Nanobody designs against bacterial arsenate reductase

Target, bacterial arsenate reductase: MQTVIFACVHNAGRSQMAAAFFNLLADPSEARAVSAGTAPALRVHPEVLEVMKEMGIDLSETRPQKLTDELARQGQLLITMGCGDQCPYVPGLRRDDWPLPDPKGRSIEEVRNVRNEIRTRVYDLLKAEGLSLAESLHGRAGPPPDHSGANKDPGA

Starting nanobody, numbered sequentially along the chain: EVQLVESGGGLVQPGGSLRLSCAASGFTFSKYWMSWVRQAPGKGLEWIGRIHTLGGTDYNPSLKSLVTISRDNSKNTLYLQMNSLRAEDTATYYCARDLLPFPLYDEPLLDELAYWGQGTTVTVSS

Backbone model:
């Protein structure tokens, strides 16, 4: 069981989106994500709630929390997103940084762009860590009907 | 189990209009982006467009003026409205869903579509 920690300054945008995508996609028997902030806001930003709702993800009951040393020690990987020098180093904890702009106060289109980049980075992280997708995503649909042209020329 | 069932195909005269439906079951329809794809006889797959969970749409630029995609989340149904139909619009029309609740890339990739309906055939002929 791996715990991935996503951290930003306010835990009201970037880290909330990352944890939500991670927990939707990852097999919960293998991994989970938590998110935190170095200076947490009172609530998730309204623009973030809106752009995540567009993806079918409801963050309205999610509350920002502080990135404490205790929380950081529970994780195997810390992903920082724009908290830079304000995010603490925890010795022995694997660490990576996603240089993403703070969505607070930006246009809804800019917030969508940040959301989309986080979506891609979370999926890439799952692949890089060898983590399985959640079983609820595997479905039982059979192969598509015969598409002789499509199957012969991938990338065309 | 994910099921997608298209309906509403048939014979239509050139210049006519047709509305296709796709009934979805086995998943939370309102949380997934949905696509329409077509295949003309003897041709490859052509992506028509997709609709986001809140109703925003992206279209194949070559078809953008001819089609409108909509959804009714309360009925778990996806729609394709086609207008001013031409003989070249004769095809089997499929609804499809990605493996994931959302696409990974902004560019539509047919290889990412994991679940397909059986298709409904539209024939545009005099």
């Amino acid at each position: 069981m791996q715990t991935v920690i996503f951290a930003c300054v306010h835990n009201a945008g970037r880290s909330q989106m990352a944890a939500a995508f991670f927990n939707l996609l990852a097999d919960p028997s293998e991994a989970r994500a938590v998110s935190a902030g170095t200076a947490p806001a009172l609530r998730v930003h309204p623009e973030v709630l809106e752009v995540m709702k567009e993806m079918g993800i409801d963050l309205s009951e999610t509350r920002p929390q502080k990135l404490t040393d205790e929380l950081a020690r529970q994780g195997q990987l810390l992903i920082t997103m724009g908290c830079g020098d304000q995010c603490p180093y925890v010795p022995g904890l694997r660490r990576d940084d996603w240089p993403l702009p703070d969505p607070k106060g930006r246009s809804i289109e800019e917030v969508r762009n940040v959301r989309n980049e986080i979506r891609t980075r979370v999926y890439d992280l799952l692949k890089a860590e060898g983590l399985s997708l959640a079983e609820s995503l595997h479905g039982r649909a059979g192969p598509p009907p015969d598409h002789s042209g499509a199957n012969k020329d991938p990338g065309a | 189990e994910v099921q997608l069932v298209e309906s509403g195909g048939g014979l239509v005269q050139p210049g006519g209009s047709l509305r296709l439906s796709c009934a979805a079951s086995g998943f939370t329809f309102s949380k997934y982006w949905m696509s329409w794809v077509r295949q003309a006889p003897g041709k490859g797959l052509e992506w028509i467009g997709r609709i986001h969970t809140l109703g925003g749409t992206d279209y194949n630029p070559s078809l953008k003026s001819l089609v409108t995609i909509s959804r009714d989340n309360s009925k778990n149904t996806l729609y394709l409205q086609m207008n001013s139909l031409r003989a070249e619009d004769t095809a089997t029309y499929y609804c499809a869903r990605d493996l994931l609740p959302f696409p990974l890339y902004d560019e539509p990739l047919l290889d990412e579509l994991a679940y397909w309906g059986q298709g409904t055939t539209v024939t545009v002929s005099s």

All structures and binding effects described here were predicted by computation, and none was measured.

Design 1. When P103E + L104M + Y115I was applied to the binder, predicted binding went down. These CDR3 edits replaced a rigid proline with an acid, a branched leucine with a flexible methionine, and an aromatic ring with isoleucine. Neither this design nor the starting nanobody could be placed reliably on the target, so contacts could not explain the drop. The starting nanobody remained the parent sequence, the best so far and the basis for further edits.

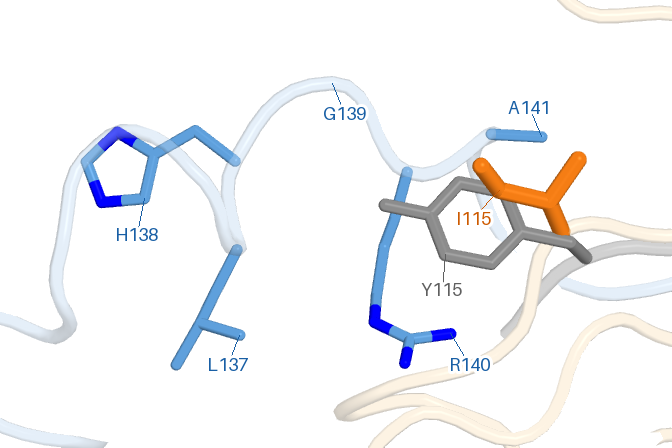
Binder edit Y115I, with the old side chain in gray, the new one in orange, and target Leu137, His138, Gly139, Arg140 and Ala141 in blue. Throughout, dashed lines are the polar contacts of just the one model drawn; a bond that most other predictions lack is treated as absent in the text.

Design 2. For Y32K + R97K + F102P, the predicted outcome was a loss of affinity. The binder gave up aromatic rings in CDR1 and CDR3 and exchanged one basic residue for another. Its placement stayed uncertain, and no single edit could be blamed.

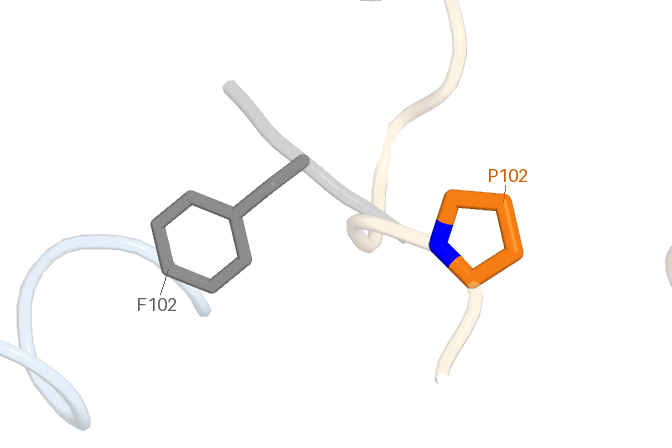
Binder edit F102P, with the old binder laid onto the new pose and no target residue near enough to draw.

Design 3. Following L54E, the modelled complex was less stable. Trading a hydrophobic CDR2 side chain for an acid may have made that spot harder to bury, but there was no dependable pose in which to check this.

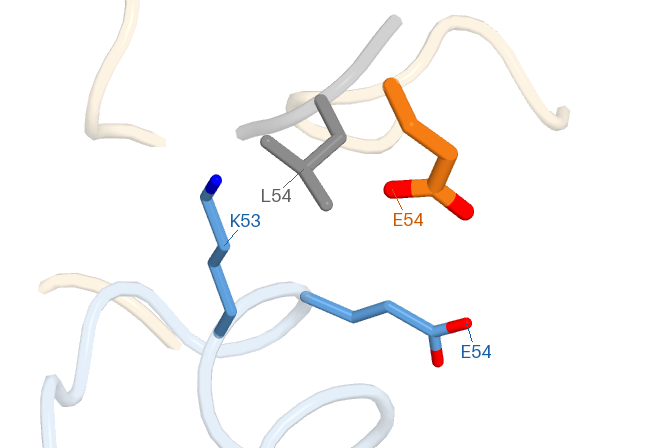
Binder edit L54E, shown with target Lys53 and Glu54.

Design 4. With L104A introduced, the computed affinity fell. Alanine removed most of this CDR3 side chain, which suggested that the bulk of leucine was useful, although the binding geometry remained unresolved.

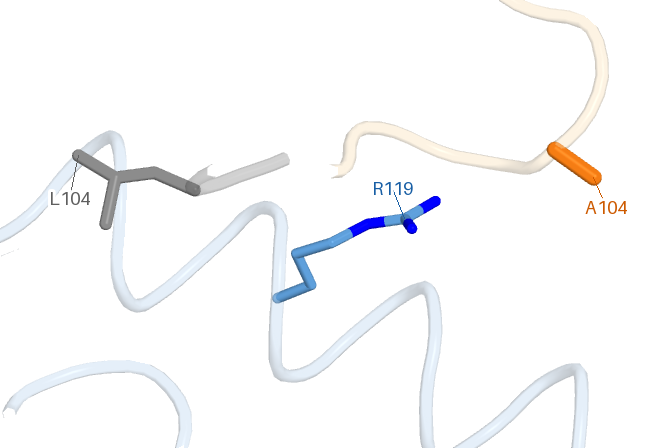
Binder edit L104A and target Arg119, with the old binder laid onto the new pose.

Design 5. When P103E was applied alone, predicted binding went down. The edit both freed the CDR3 backbone from proline's constraint and added a negative charge. Without a trustworthy pose, contacts could not show which mattered.

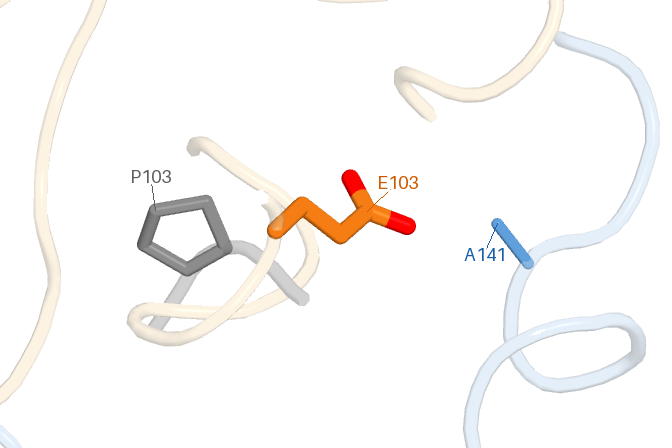
Binder edit P103E and target Ala141, with the old binder superimposed on the new pose.

Design 6. For L54A + L100H, the prediction was a loss of affinity. A CDR2 leucine was shortened and a CDR3 leucine gave way to a more polar ring. The binder still had no well-defined position on the target, and the parent sequence was unchanged.

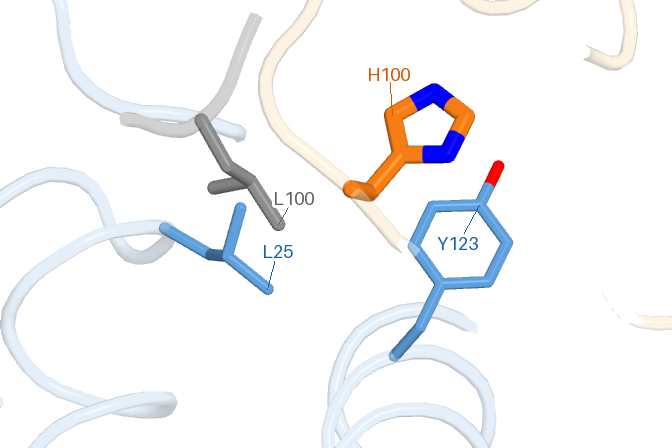
Binder edit L100H and target Leu25 and Tyr123, with the old binder laid onto the new pose.

Design 7. Following T53M + D111E, the modelled complex was far more stable. A credible pose emerged, with binder Met53 in CDR2 lying against target Glu54, Met55 and Gly56, where a helix runs into a loop. Binder Glu111 in CDR3 made no persistent contact with the target. The flexible methionine may have fitted the helix end, or the longer acid may have influenced the shape of CDR3, but the edits were not tested separately. Both entered the parent sequence.

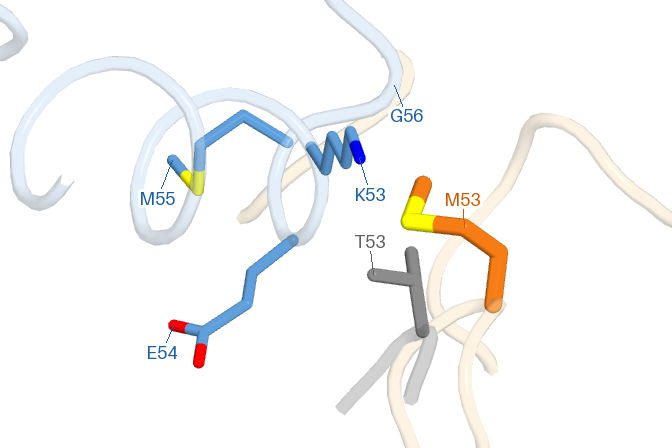
Binder edit T53M, shown with target Lys53, Glu54, Met55 and Gly56.

Design 8. With H52N introduced, the predicted affinity rose sharply. In CDR2, binder His52 had rested against target Glu54, whereas Asn52 hydrogen-bonded to that residue's backbone and sat against target Gly56. The pose shifted, and binder Trp33 moved its hydrogen bond from the backbone of target Glu54 to that of Met55. Binder Leu54 reached target Gly56 and binder Leu100 reached target Tyr123, while binder Met53 left target Glu54 and Met55. The smaller amide probably suited the exposed backbone at the helix end better than a ring did. The edit was carried forward.

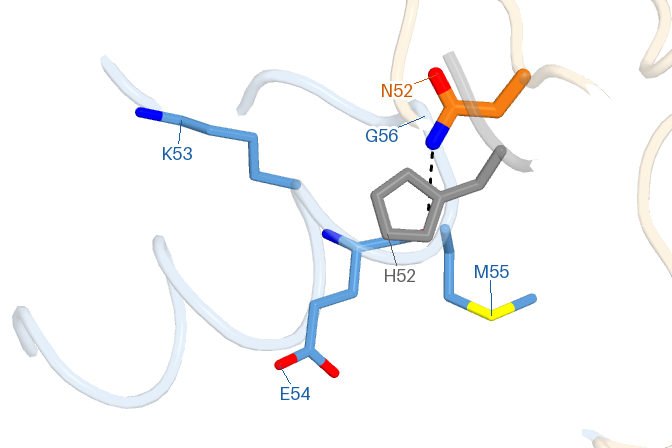
Binder edit H52N, shown with target Lys53, Glu54, Met55 and Gly56.

Design 9. When M53T + G56Y + D98Y was applied, predicted binding went up. The restored binder Thr53 hydrogen-bonded to the backbone of target Gly56, which methionine had only leaned against. Binder Tyr56 lay against target Lys53, where glycine had offered no lasting contact. In CDR3, position 98 held no steady contact before or after.

As the pose shifted, binder Trp33 settled against target Glu54, binder Asn52 added a hydrogen bond to the backbone of target Lys53, and binder Leu54 met target Ile57. Binder Leu100 lost target Leu133. A closer CDR2 fit was a plausible reason for the gain, though no edit was isolated. This design became the parent sequence.

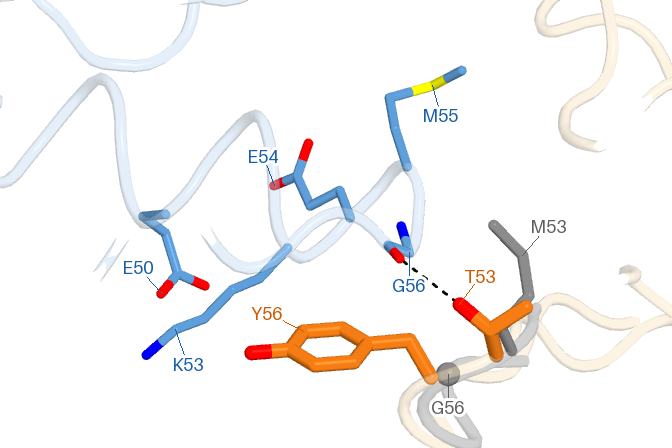
Binder edits M53T + G56Y, shown with target Glu50, Lys53, Glu54, Met55 and Gly56.

Design 10. For L99T, the predicted outcome was essentially no change in affinity. Binder Leu99 in CDR3 had rested on target Leu137, which the smaller threonine only grazed. That hydrophobic contact therefore seemed to contribute little. The edit was not kept.

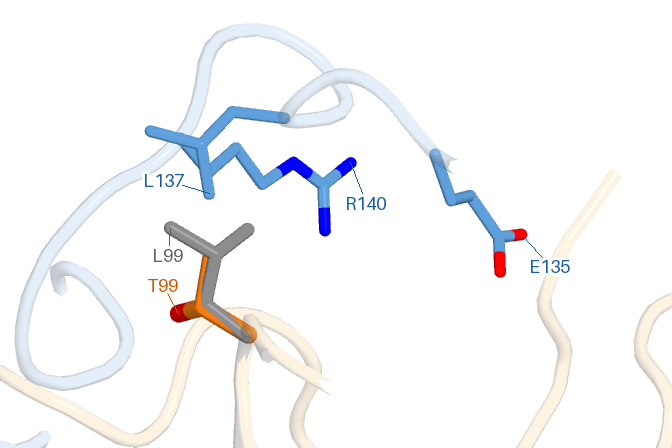
Binder edit L99T, shown with target Glu135, Leu137 and Arg140.

Design 11. Following L99D, the modelled complex was about equally stable. The pose shifted, and binder Asp99 had no lasting contact with Leu137 or any other target residue. Tolerance of even an acid supported the idea that the leucine contact was dispensable. The parent sequence kept Leu99.

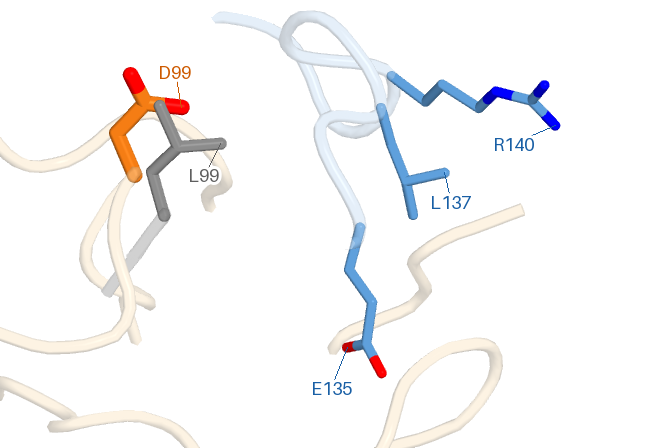
Binder edit L99D, shown with target Glu135, Leu137 and Arg140.

Design 12. With Y105M introduced, the computed affinity held roughly steady. Tyrosine and methionine at this CDR3 position each only brushed target Arg119, so there was apparently little to gain or lose. The parent sequence was retained.

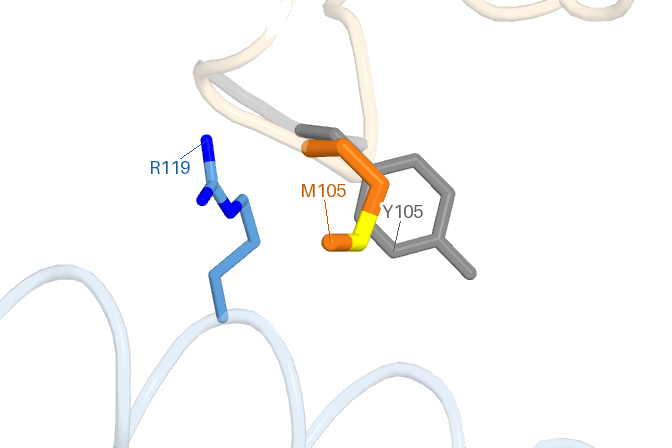
Binder edit Y105M, shown with target Arg119.

Design 13. When F102P + P103L + L113P was applied, predicted binding went down steeply. Binder Phe102 in CDR3 had nestled among target Phe21, Leu24, Leu25, Met55 and Arg119, but proline only skimmed Arg119. Binder Leu103 kept the hydrogen bond from its backbone to target Arg119 and reached target Leu24 and Met55. Position 113 made no steady contact in either form.

In the shifted pose, binder Tyr56 gained a hydrogen bond to target Glu50. However, binder Tyr32 lost its bond to target Glu135, and binder Trp33 lost both its contact with target Glu54 and its bond to the Met55 backbone. Removing the ring from a largely hydrophobic patch was a likely cause, although the rearranged prolines could also have distorted CDR3. The edits were discarded.

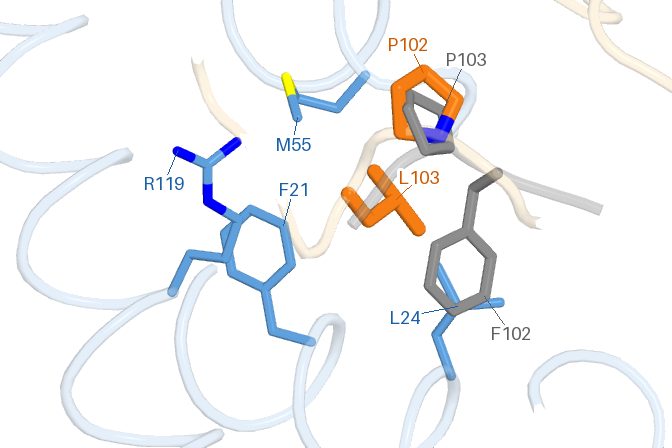
Binder edits F102P + P103L and target Phe21, Leu24, Met55 and Arg119, with the old binder laid onto the new pose.

Design 14. For P101W, the prediction was a large loss of affinity. Tryptophan lay against target Leu24, as proline had, so the local contact did not explain the result. Over in CDR2, binder Leu54 lost target Ile57 and Asp58. Proline may have held CDR3 in a shape that let both loops fit, or the bulky indole may have been hard to accommodate. The parent sequence kept Pro101.

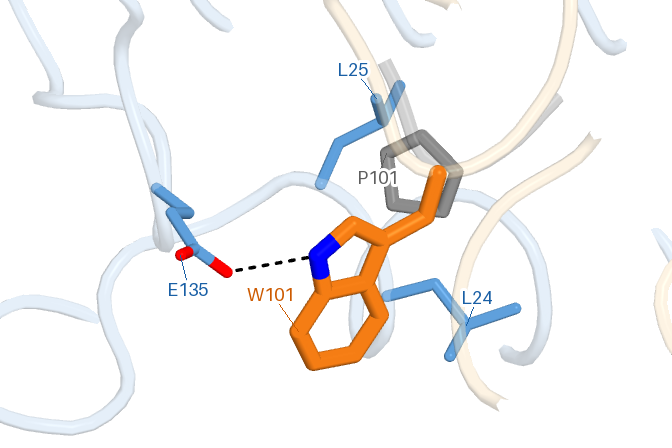
Binder edit P101W, shown with target Leu24, Leu25 and Glu135.

Design 15. Following L99F + P103D + L104S, the modelled complex was far less stable. Binder Phe99 preserved the contact with target Leu137. The backbones of binder Pro103 and Leu104 had hydrogen-bonded to target Arg119, with the leucine also resting on target Tyr123. Afterwards, binder Asp103 made only glancing contact with target Met55 and Arg119, and binder Ser104 held no steady contact. Binder Asp106 also lost its salt bridges to target Arg115 and Arg119.

The polar replacements probably loosened this stretch of CDR3 from the target helix. That reading agreed with the earlier predicted losses for P103E and L104A, although the present edits were not separated. None was kept.

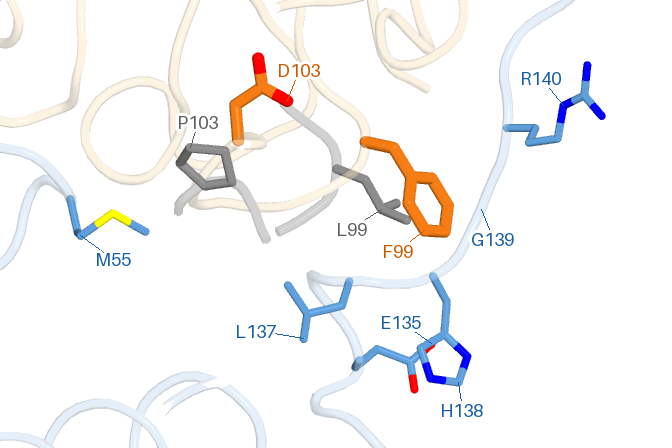
Binder edits L99F + P103D, shown with target Met55, Glu135, Leu137, His138, Gly139 and Arg140.

Design 16. With Y56R introduced, the predicted affinity fell sharply. Binder Tyr56 had lain against target Lys53. In a shifted pose, Arg56 instead formed a salt bridge with target Glu109 and pressed against the like-charged target Arg112. Binder Lys31 gained contact with target Gly56, and binder Asn52 came to rest on target Glu54. Binder Trp33 stopped packing against target Glu54 and moved its hydrogen bond from the Met55 backbone back to that of Glu54, while binder Tyr32 lost its bond to target Glu135.

A positive charge may have been unwelcome beside target Lys53, and the new salt bridge apparently did not make up for the rearrangement. The parent sequence was unchanged.

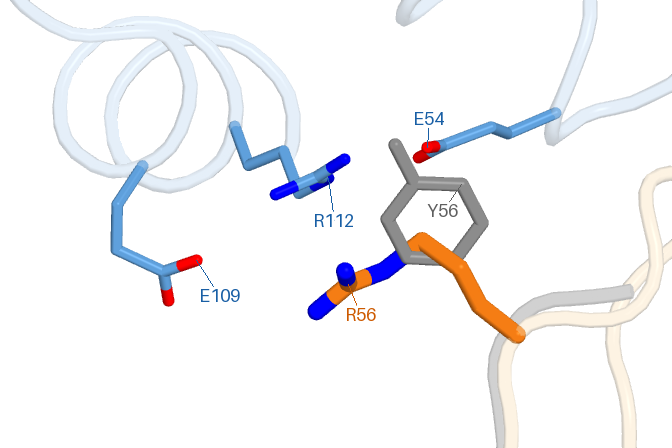
Binder edit Y56R and target Glu54, Glu109 and Arg112, with the old binder superimposed on the new pose.

Design 17. When K31R + Y56G + Y98D was applied, predicted binding went down. The pose shifted, and binder Arg31 in CDR1 lightly touched target Leu24, where lysine had made no lasting contact. Binder Gly56 gave up the contact with target Lys53, while position 98 again had no steady partner. Loss of the Tyr56 ring was the most direct explanation, but effects of the other edits could not be excluded. The edits were not carried forward.

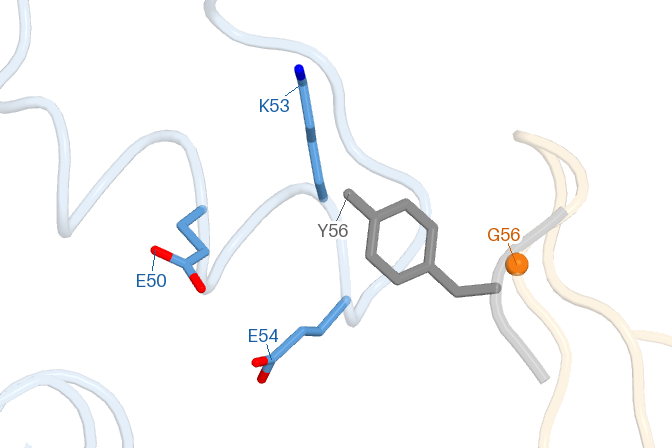
Binder edit Y56G, shown with target Glu50, Lys53 and Glu54.

The best design overall was design 9, which differed from the start by H52N + G56Y + D98Y + D111E. It had a confidently modelled interface and was predicted to bind far better than the starting nanobody.

Final sequence: EVQLVESGGGLVQPGGSLRLSCAASGFTFSKYWMSWVRQAPGKGLEWIGRINTLGYTDYNPSLKSLVTISRDNSKNTLYLQMNSLRAEDTATYYCARYLLPFPLYDEPLLEELAYWGQGTTVTVSS

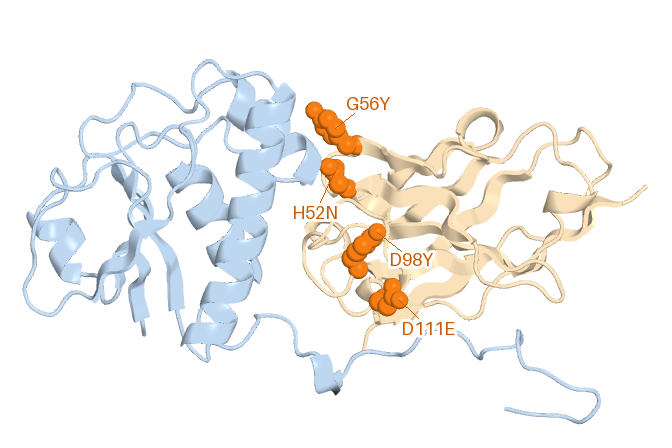
The whole final complex, with the target in pale blue, the binder in pale orange and the side chains that differ from the start as orange spheres.

Against this target, the predictions favored a hydrophobic CDR3 stretch followed by an acid. The aromatic binder Phe102 occupied the patch formed by target Phe21, Leu24, Leu25, Met55 and Arg119, with binder Leu100 and the compact Pro101 alongside. Binder Pro103 and Leu104 presented their backbones to target Arg119, the leucine covered target Tyr123, and binder Asp106 paired with target Arg115 and Arg119.

At the helix end and loop spanning target Lys53 to Asp58, the predictions favored small polar side chains able to bond to backbone, most clearly binder Asn52 and possibly Thr53. These were supported by the binder's hydrophobic Leu54 and aromatic Trp33 and Tyr56. Elsewhere, binder Tyr32 and Arg97 supplied a hydrogen bond and a complementary charge to target Glu135, though neither was edited alone. Binder Tyr98 and Glu111 made no steady contacts, and their contributions remained unknown.

Binder position 99 tolerated threonine or aspartate, and position 105 tolerated methionine, without predicted gain. The predictions argued against an acid at binder position 54 or 103, arginine at 56, tryptophan at 101 and a small side chain at 104. On the evidence of combined edits, they also disfavored replacing the Phe102 ring with proline.